# Changing a minibinder one residue at a time against Mnod_1613

A surface that mixes oily side chains, charges and loop backbone sets a binder an awkward chemical problem. Covering nonpolar groups is generally favorable, but any polar group buried along with them loses its water and needs a new partner. The site considered here, on the UPF0434 protein Mnod_1613 from Methylobacterium nodulans, had that mixed character.

The target sequence, which may be one domain of the protein: MADMPSVEPTRIDPKLLELLVCPLTKGRLEYDSARQELISRSAKLAYPIRDGIPIMLPEEARPLAD

The starting design, a helical minibinder of 79 residues: SSDDDELIEILRKLAKDPRFRKVARRIAETILETGSVEAAAEAAEELEKEEPAITINVTRIALRLGPRFAEVFREIINQ

A model of the two together, with the target as the first chain:
């Protein structure tokens, strides 16, 4: 029962997602609800969402595979 | 409005990060000094050199919240 979705009650508003941009490329982000990540295709990075908060730091991001 | 309420809640959580607080404080102070969110956003270009990963999104939040950004942030740091 590890990692059940006990995501913080603060939800990611779609309008907020449109406001935020990739900090490296200023490109748009794609929301991956299954992984709880914001995907920057242009930077090839997936920024984690932790407790409903996007962690928009490249050093915390998961590199995308080719 | 619920959009602004959710953004303010996110701002409260993000303000626990010292790098975010540094950038947000500088922007909030400029708003209070100049009376202009737009002037504060323009002044943030210097902050972008220091914290580029954070400043772009803090500035976009400040532009969305307008003058309320400074009020909310002052409330946050006084806790």
């Amino acid at each position: 029962m590890a990692d059940m979705p006990s995501v913080e009650p603060t939800r990611i508003d779609p309008k907020l997602l449109e406001l935020l941009v990739c900090p490296l490329t200023k490109g748009r982000l794609e929301y991956d609800s299954a992984r709880q990540e914001l995907i920057s295709r242009s930077a090839k990075l997936a920024y984690p969402i932790r407790d409903g908060i996007p962690i928009m730091l490249p050093e915390e991001a998961r590199p995308l595979a080719d | 409005s619920s959009d602004d309420d959710e953004l303010i809640e996110i701002l409260r959580k993000l303000a626990k990060d010292p790098r975010f607080r540094k950038v947000a404080r500088r922007i909030a102070e400029t708003i209070l000094e100049t009376g202009s969110v737009e002037a504060a956003a323009e002044a943030a270009e210097e902050l972008e050199k220091e914290e580029p990963a954070i400043t772009i999104n803090v500035t976009r939040i400040a532009l969305r919240l307008g003058p309320r950004f400074a009020e909310v942030f002052r409330e946050i740091i006084n806790q």

Every structure and binding effect below was computed, not measured. A script chose the changes, and each candidate was compared with its parent, the best design up to that point.

## I61L

The first candidate replaced isoleucine with leucine in the binder's fourth helix. The starting design had no reliable placement on the target, so I61 had no assignable contacts. Predicted target engagement was comparable to the parent's. Shifting the side chain's branch point left the placement unresolved, and the change was not kept.

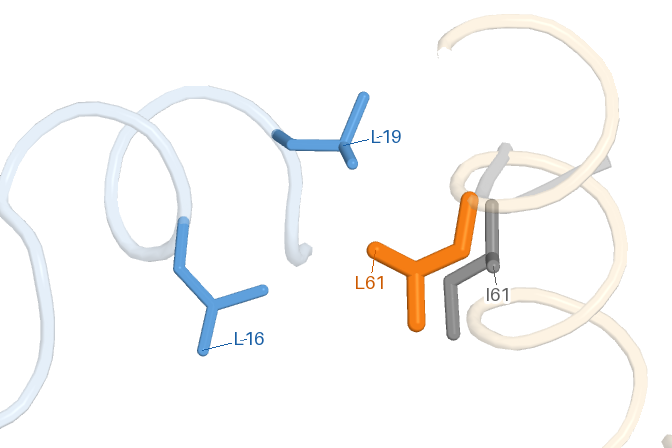
Binder change I61L, with the old side chain in gray, the new one in orange and target residues L16 and L19 in blue. In every panel, a dashed line is a polar contact in that particular model; only those that persist from model to model count as bonds in the text.

## L47A

L47, in the binder's third helix and also without known partners, was trimmed to alanine. The prediction judged this inconsequential. The complex remained too uncertain to show what the lost bulk had been doing, and leucine stayed.

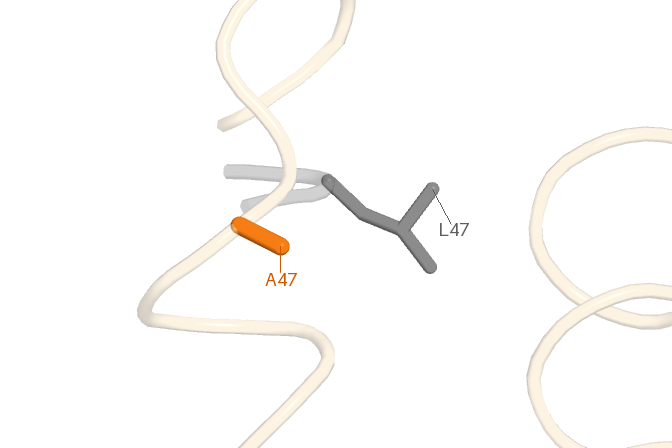
L47A, with the old binder laid onto the new pose and no target residue near enough to draw.

## R19N

In the second helix, binder R19, whose contacts were likewise undefined, became asparagine. The computed effect was probably unfavorable for binding. Losing a long, positive side chain may have mattered, but neither design gave a dependable complex to check that against. Arginine was retained.

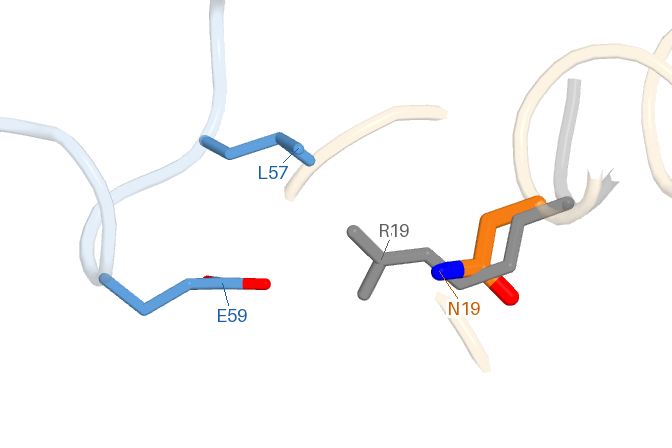
R19N, shown with target residues L57 and E59.

## D3K

This change reversed the charge of D3, a loop residue near the binder's N-terminus with no established contacts. Predicted binding was flat against the parent. Lysine did not settle where the binder sat, and it was dropped.

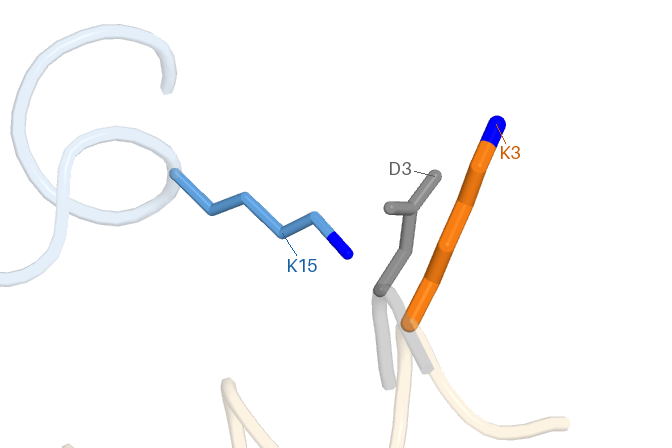
D3K and target K15, with the old binder superimposed on the new pose.

## R12K

Binder R12, in the first helix, had no identifiable partner when it was exchanged for lysine. Modelled engagement stayed about level. The swap preserved the positive charge and left the binding geometry uncertain, so the starting design remained the parent.

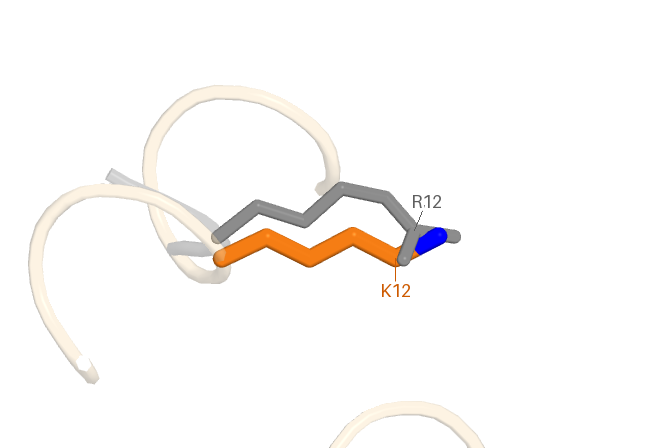
R12K, with the old binder overlaid on the new pose and no target residue within drawing range.

## D17L

D17, in the loop between the binder's first two helices, was changed to leucine. Its contacts were also unknown. The predicted verdict was strongly beneficial, and this candidate became the parent.

The binder now had a readable position on the target, yet L17 only grazed target I53 and I55. Such light contact suggests that removing aspartate mattered more than adding leucine. A carboxylate is costly to strip of water beside nonpolar side chains, and it may have kept this loop from approaching them.

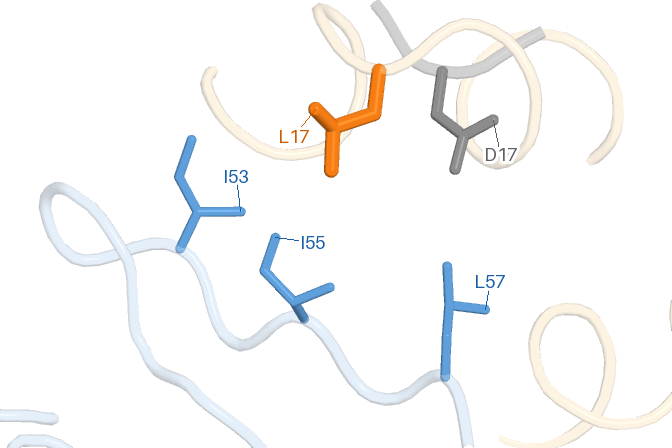
D17L, shown with target residues I53, I55 and L57.

## L17F

Binder L17, at the fringe of target I53 and I55, was enlarged to phenylalanine. The computed effect on binding was neutral. F17 made no persistent target contact. Elsewhere, binder D4 gained a salt bridge to target K15 and binder R64 settled against the same lysine, while binder L7 left target L19.

The tie fits the idea that position 17 mainly needed to shed its carboxylate. Leucine was carried forward.

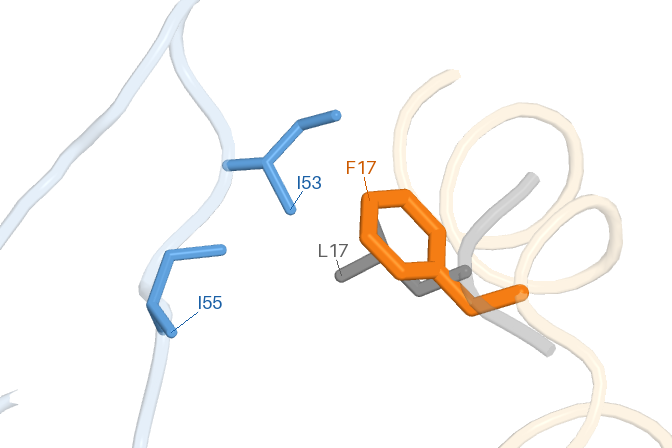
L17F, shown with target residues I53 and I55.

## N57I

In the fourth helix, binder N57 lay against target L20 and M56 and hydrogen-bonded to the backbone of target V21. With isoleucine in its place, predicted binding fell far below the parent's.

The binder could no longer be placed reliably. Isoleucine's side chain cannot hydrogen-bond, so it probably left a target backbone group without a partner, and its branched shape may also have fitted poorly. Asparagine stayed.

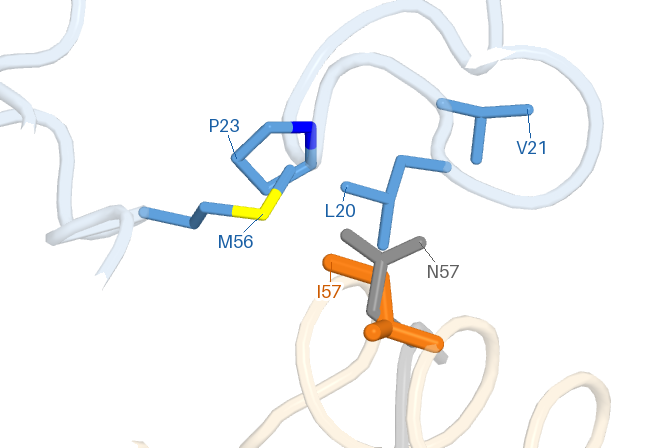
N57I, shown with target residues L20, V21, P23 and M56.

## A40G

A40, in the binder's third helix, had no lasting contact with the target and was reduced to glycine. Predicted engagement improved slightly. G40 made no lasting contact either, and glycine usually destabilizes helices, so the small gain had no evident structural explanation. The parent now carried D17L/A40G.

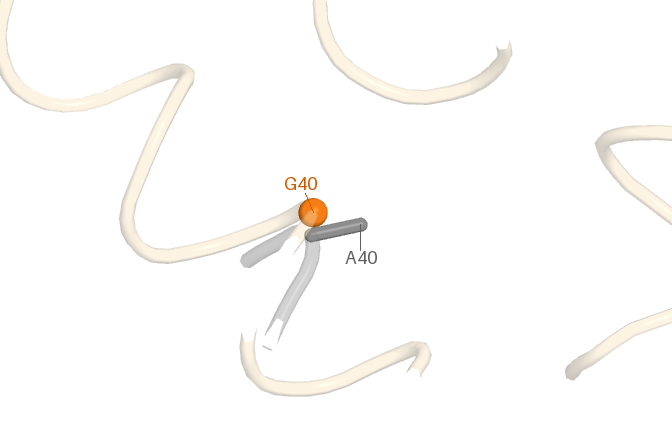
A40G, with no target residue close enough to show.

## V72Y

Binder V72, a fifth-helix residue with no consistent target partner, became tyrosine. The prediction found this detrimental, and valine was kept.

Y72 did not engage the target, but contacts shifted elsewhere. Binder K13 lost its hydrogen bond to the backbone of target D51 and formed one to target T10. Binder K13 and L14 both left target I53, while L14 met target P54 and binder L17 met target I55. The larger ring may have disturbed the binder's own packing and displaced its first helix.

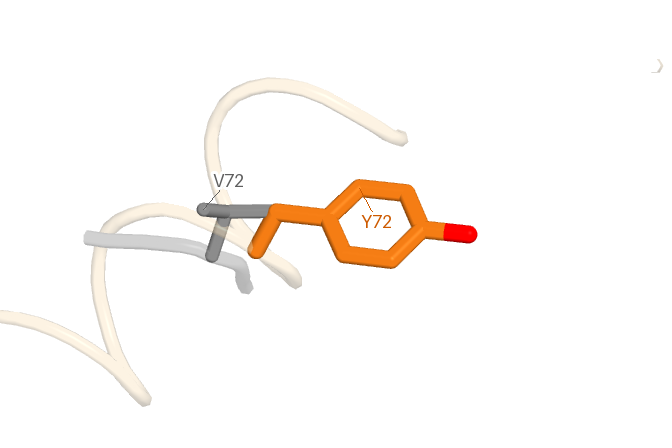
V72Y, with no target residue near enough to appear.

## K13F

In the first helix, binder K13 rested on target I53 and hydrogen-bonded to the backbone of target D51. Changing it to phenylalanine was predicted to be highly unfavorable for binding.

F13 still touched target I53 but could not make the hydrogen bond. Binder I10 gained contact with target I53 and binder F20 with target L57, while binder N57 lost target M56. Lysine probably suited this spot because it offered both a hydrocarbon stem and a polar tip. The change was discarded.

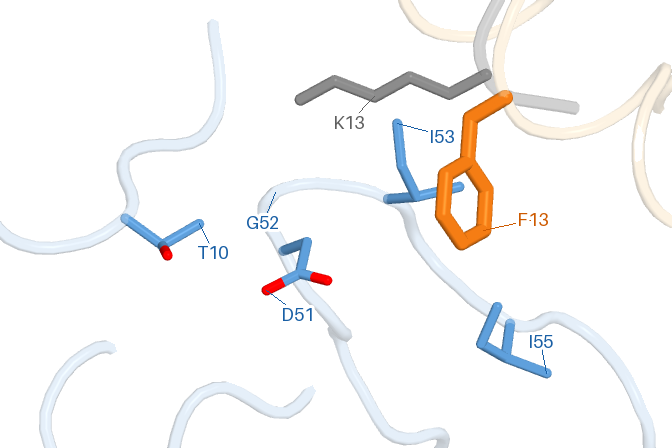
K13F, shown with target residues T10, D51, G52, I53 and I55.

## R60F

Binder R60, in the fourth helix, lay across target L19 and V21 and hydrogen-bonded to the backbone of that leucine. Substituting phenylalanine sent modelled binding sharply down.

No trustworthy arrangement of the complex remained. A rigid ring presumably could not reproduce arginine's reach or its bond to the backbone, even on a nonpolar patch. The parent kept R60.

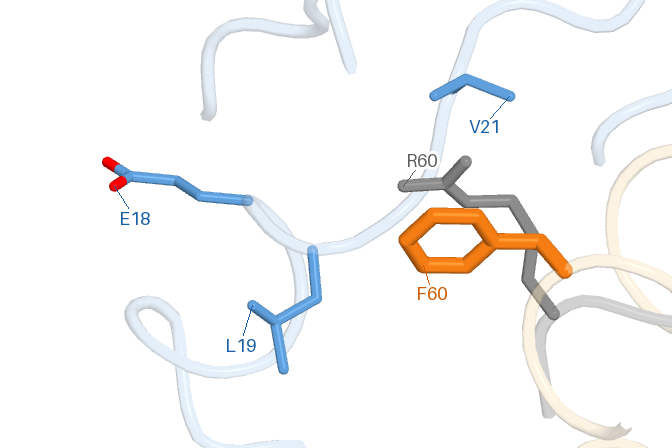
R60F, shown with target residues E18, L19 and V21.

## D3W

In the current parent, the binder's loop residue D3 touched target K15 and formed a salt bridge with it. Replacing it with tryptophan left predicted engagement comparable.

W3 spread over target D13, K15 and L16, without the salt bridge. Binder E6 lost its packing against target D13, binder A53 left target P58, and binder K13 lost its bond to the target D51 backbone. Gains and losses may have cancelled, and D3 stayed.

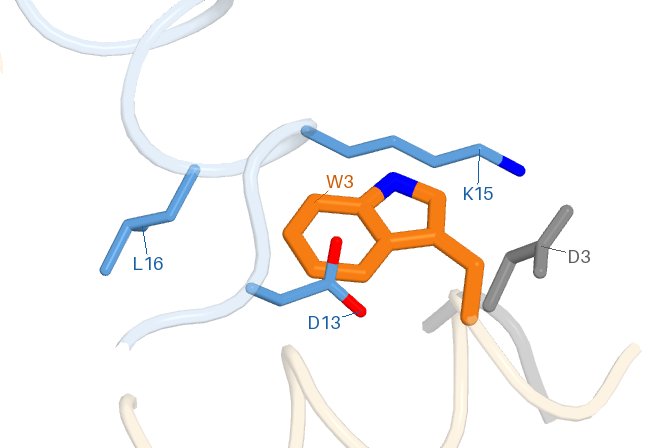
D3W, shown with target residues D13, K15 and L16.

## E6R

Binder E6, in the first helix, sat against target D13, bringing negative charges together. It was changed to arginine, and the computed verdict was inconsequential.

R6 kept the contact and formed a salt bridge with target D13. However, binder D3 now approached that aspartate, while binder K13 neared target R11 and lost its bond to the target D51 backbone. Relieving repulsion here seemed to introduce it elsewhere. The parent was unchanged.

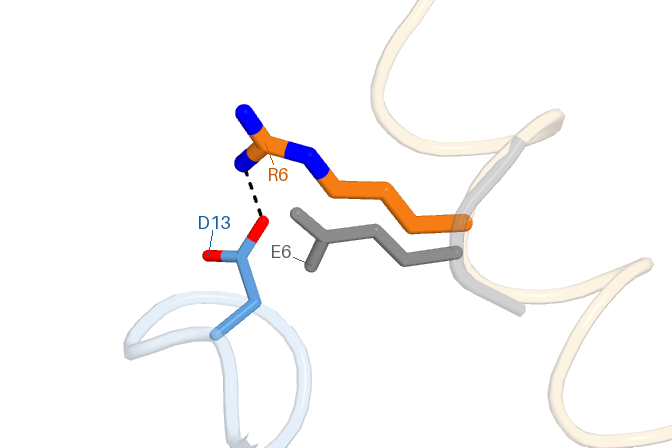
E6R, shown with target residue D13.

## I61L on the D17L/A40G parent

Binder I61, in the fourth helix, now brushed target L19 and L20. Changing it to leucine was slightly favorable for predicted binding, and the change was kept.

L61 nestled against target L19. Binder D3 gained a backbone hydrogen bond with target K15, binder L7 shifted from target L19 to K15, and binder F20 reached target L57, while binder N57 lost target M56. Leucine's shape may have fitted a little better. The same swap had been neutral in the starting design, perhaps because such a fine adjustment needs a defined interface to act on.

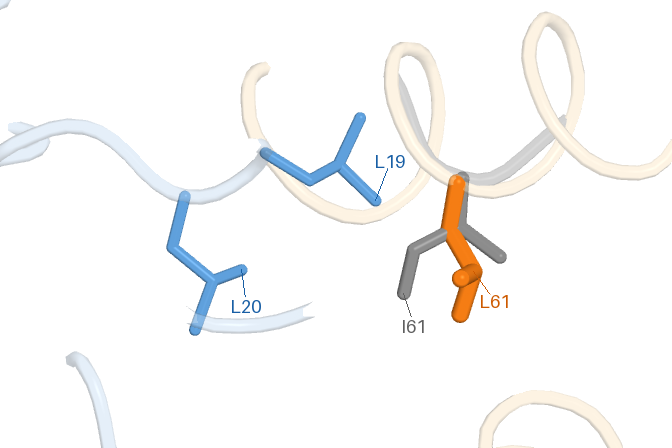
I61L, shown with target residues L19 and L20.

## The resulting design

The best design carried D17L/A40G/I61L: SSDDDELIEILRKLAKLPRFRKVARRIAETILETGSVEAGAEAAEELEKEEPAITINVTRLALRLGPRFAEVFREIINQ

It was predicted to bind far better than the starting design, although the modelled interface was only moderately certain.

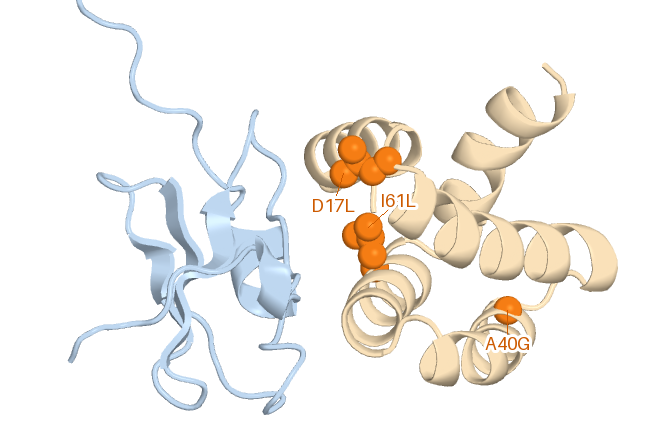
The whole final complex, with the target in pale blue, the binder in pale orange and side chains that differ from the start as orange spheres.

## What this target wants from a binder

The predictions favored side chains that cover nonpolar surface while hydrogen-bonding to the target's backbone. Binder K13 bonded to target D51, binder N57 to target V21 and binder R60 to target L19. The hydrophobic replacement tried at each caused a large predicted loss, which argues for keeping an amide at 57 and long hydrogen-bond donors at 13 and 60.

Nonpolar contacts surrounded these bonds in the final model. Binder L7 and I10 covered target L16, binder L14 met target I53, and binder L61 met target L19. Binder A53 and I56 lay against target P23, and binder F20 and I54 against target L57. Most of these positions were not varied. Binder R19 formed a salt bridge with target E59, a possible reason to prefer arginine there.

At binder position 17, the predictions favored a nonpolar residue over aspartate, with no reward for going larger than leucine. Positions 3 and 6 tolerated the changes tried without benefiting, even from a new salt bridge. Away from the interface, glycine at 40 was slightly preferred and tyrosine at 72 was disfavored. Above all, the predictions argued against an acid beside target I53 and I55, and against trading a hydrogen bond to the target's backbone for a greasier side chain.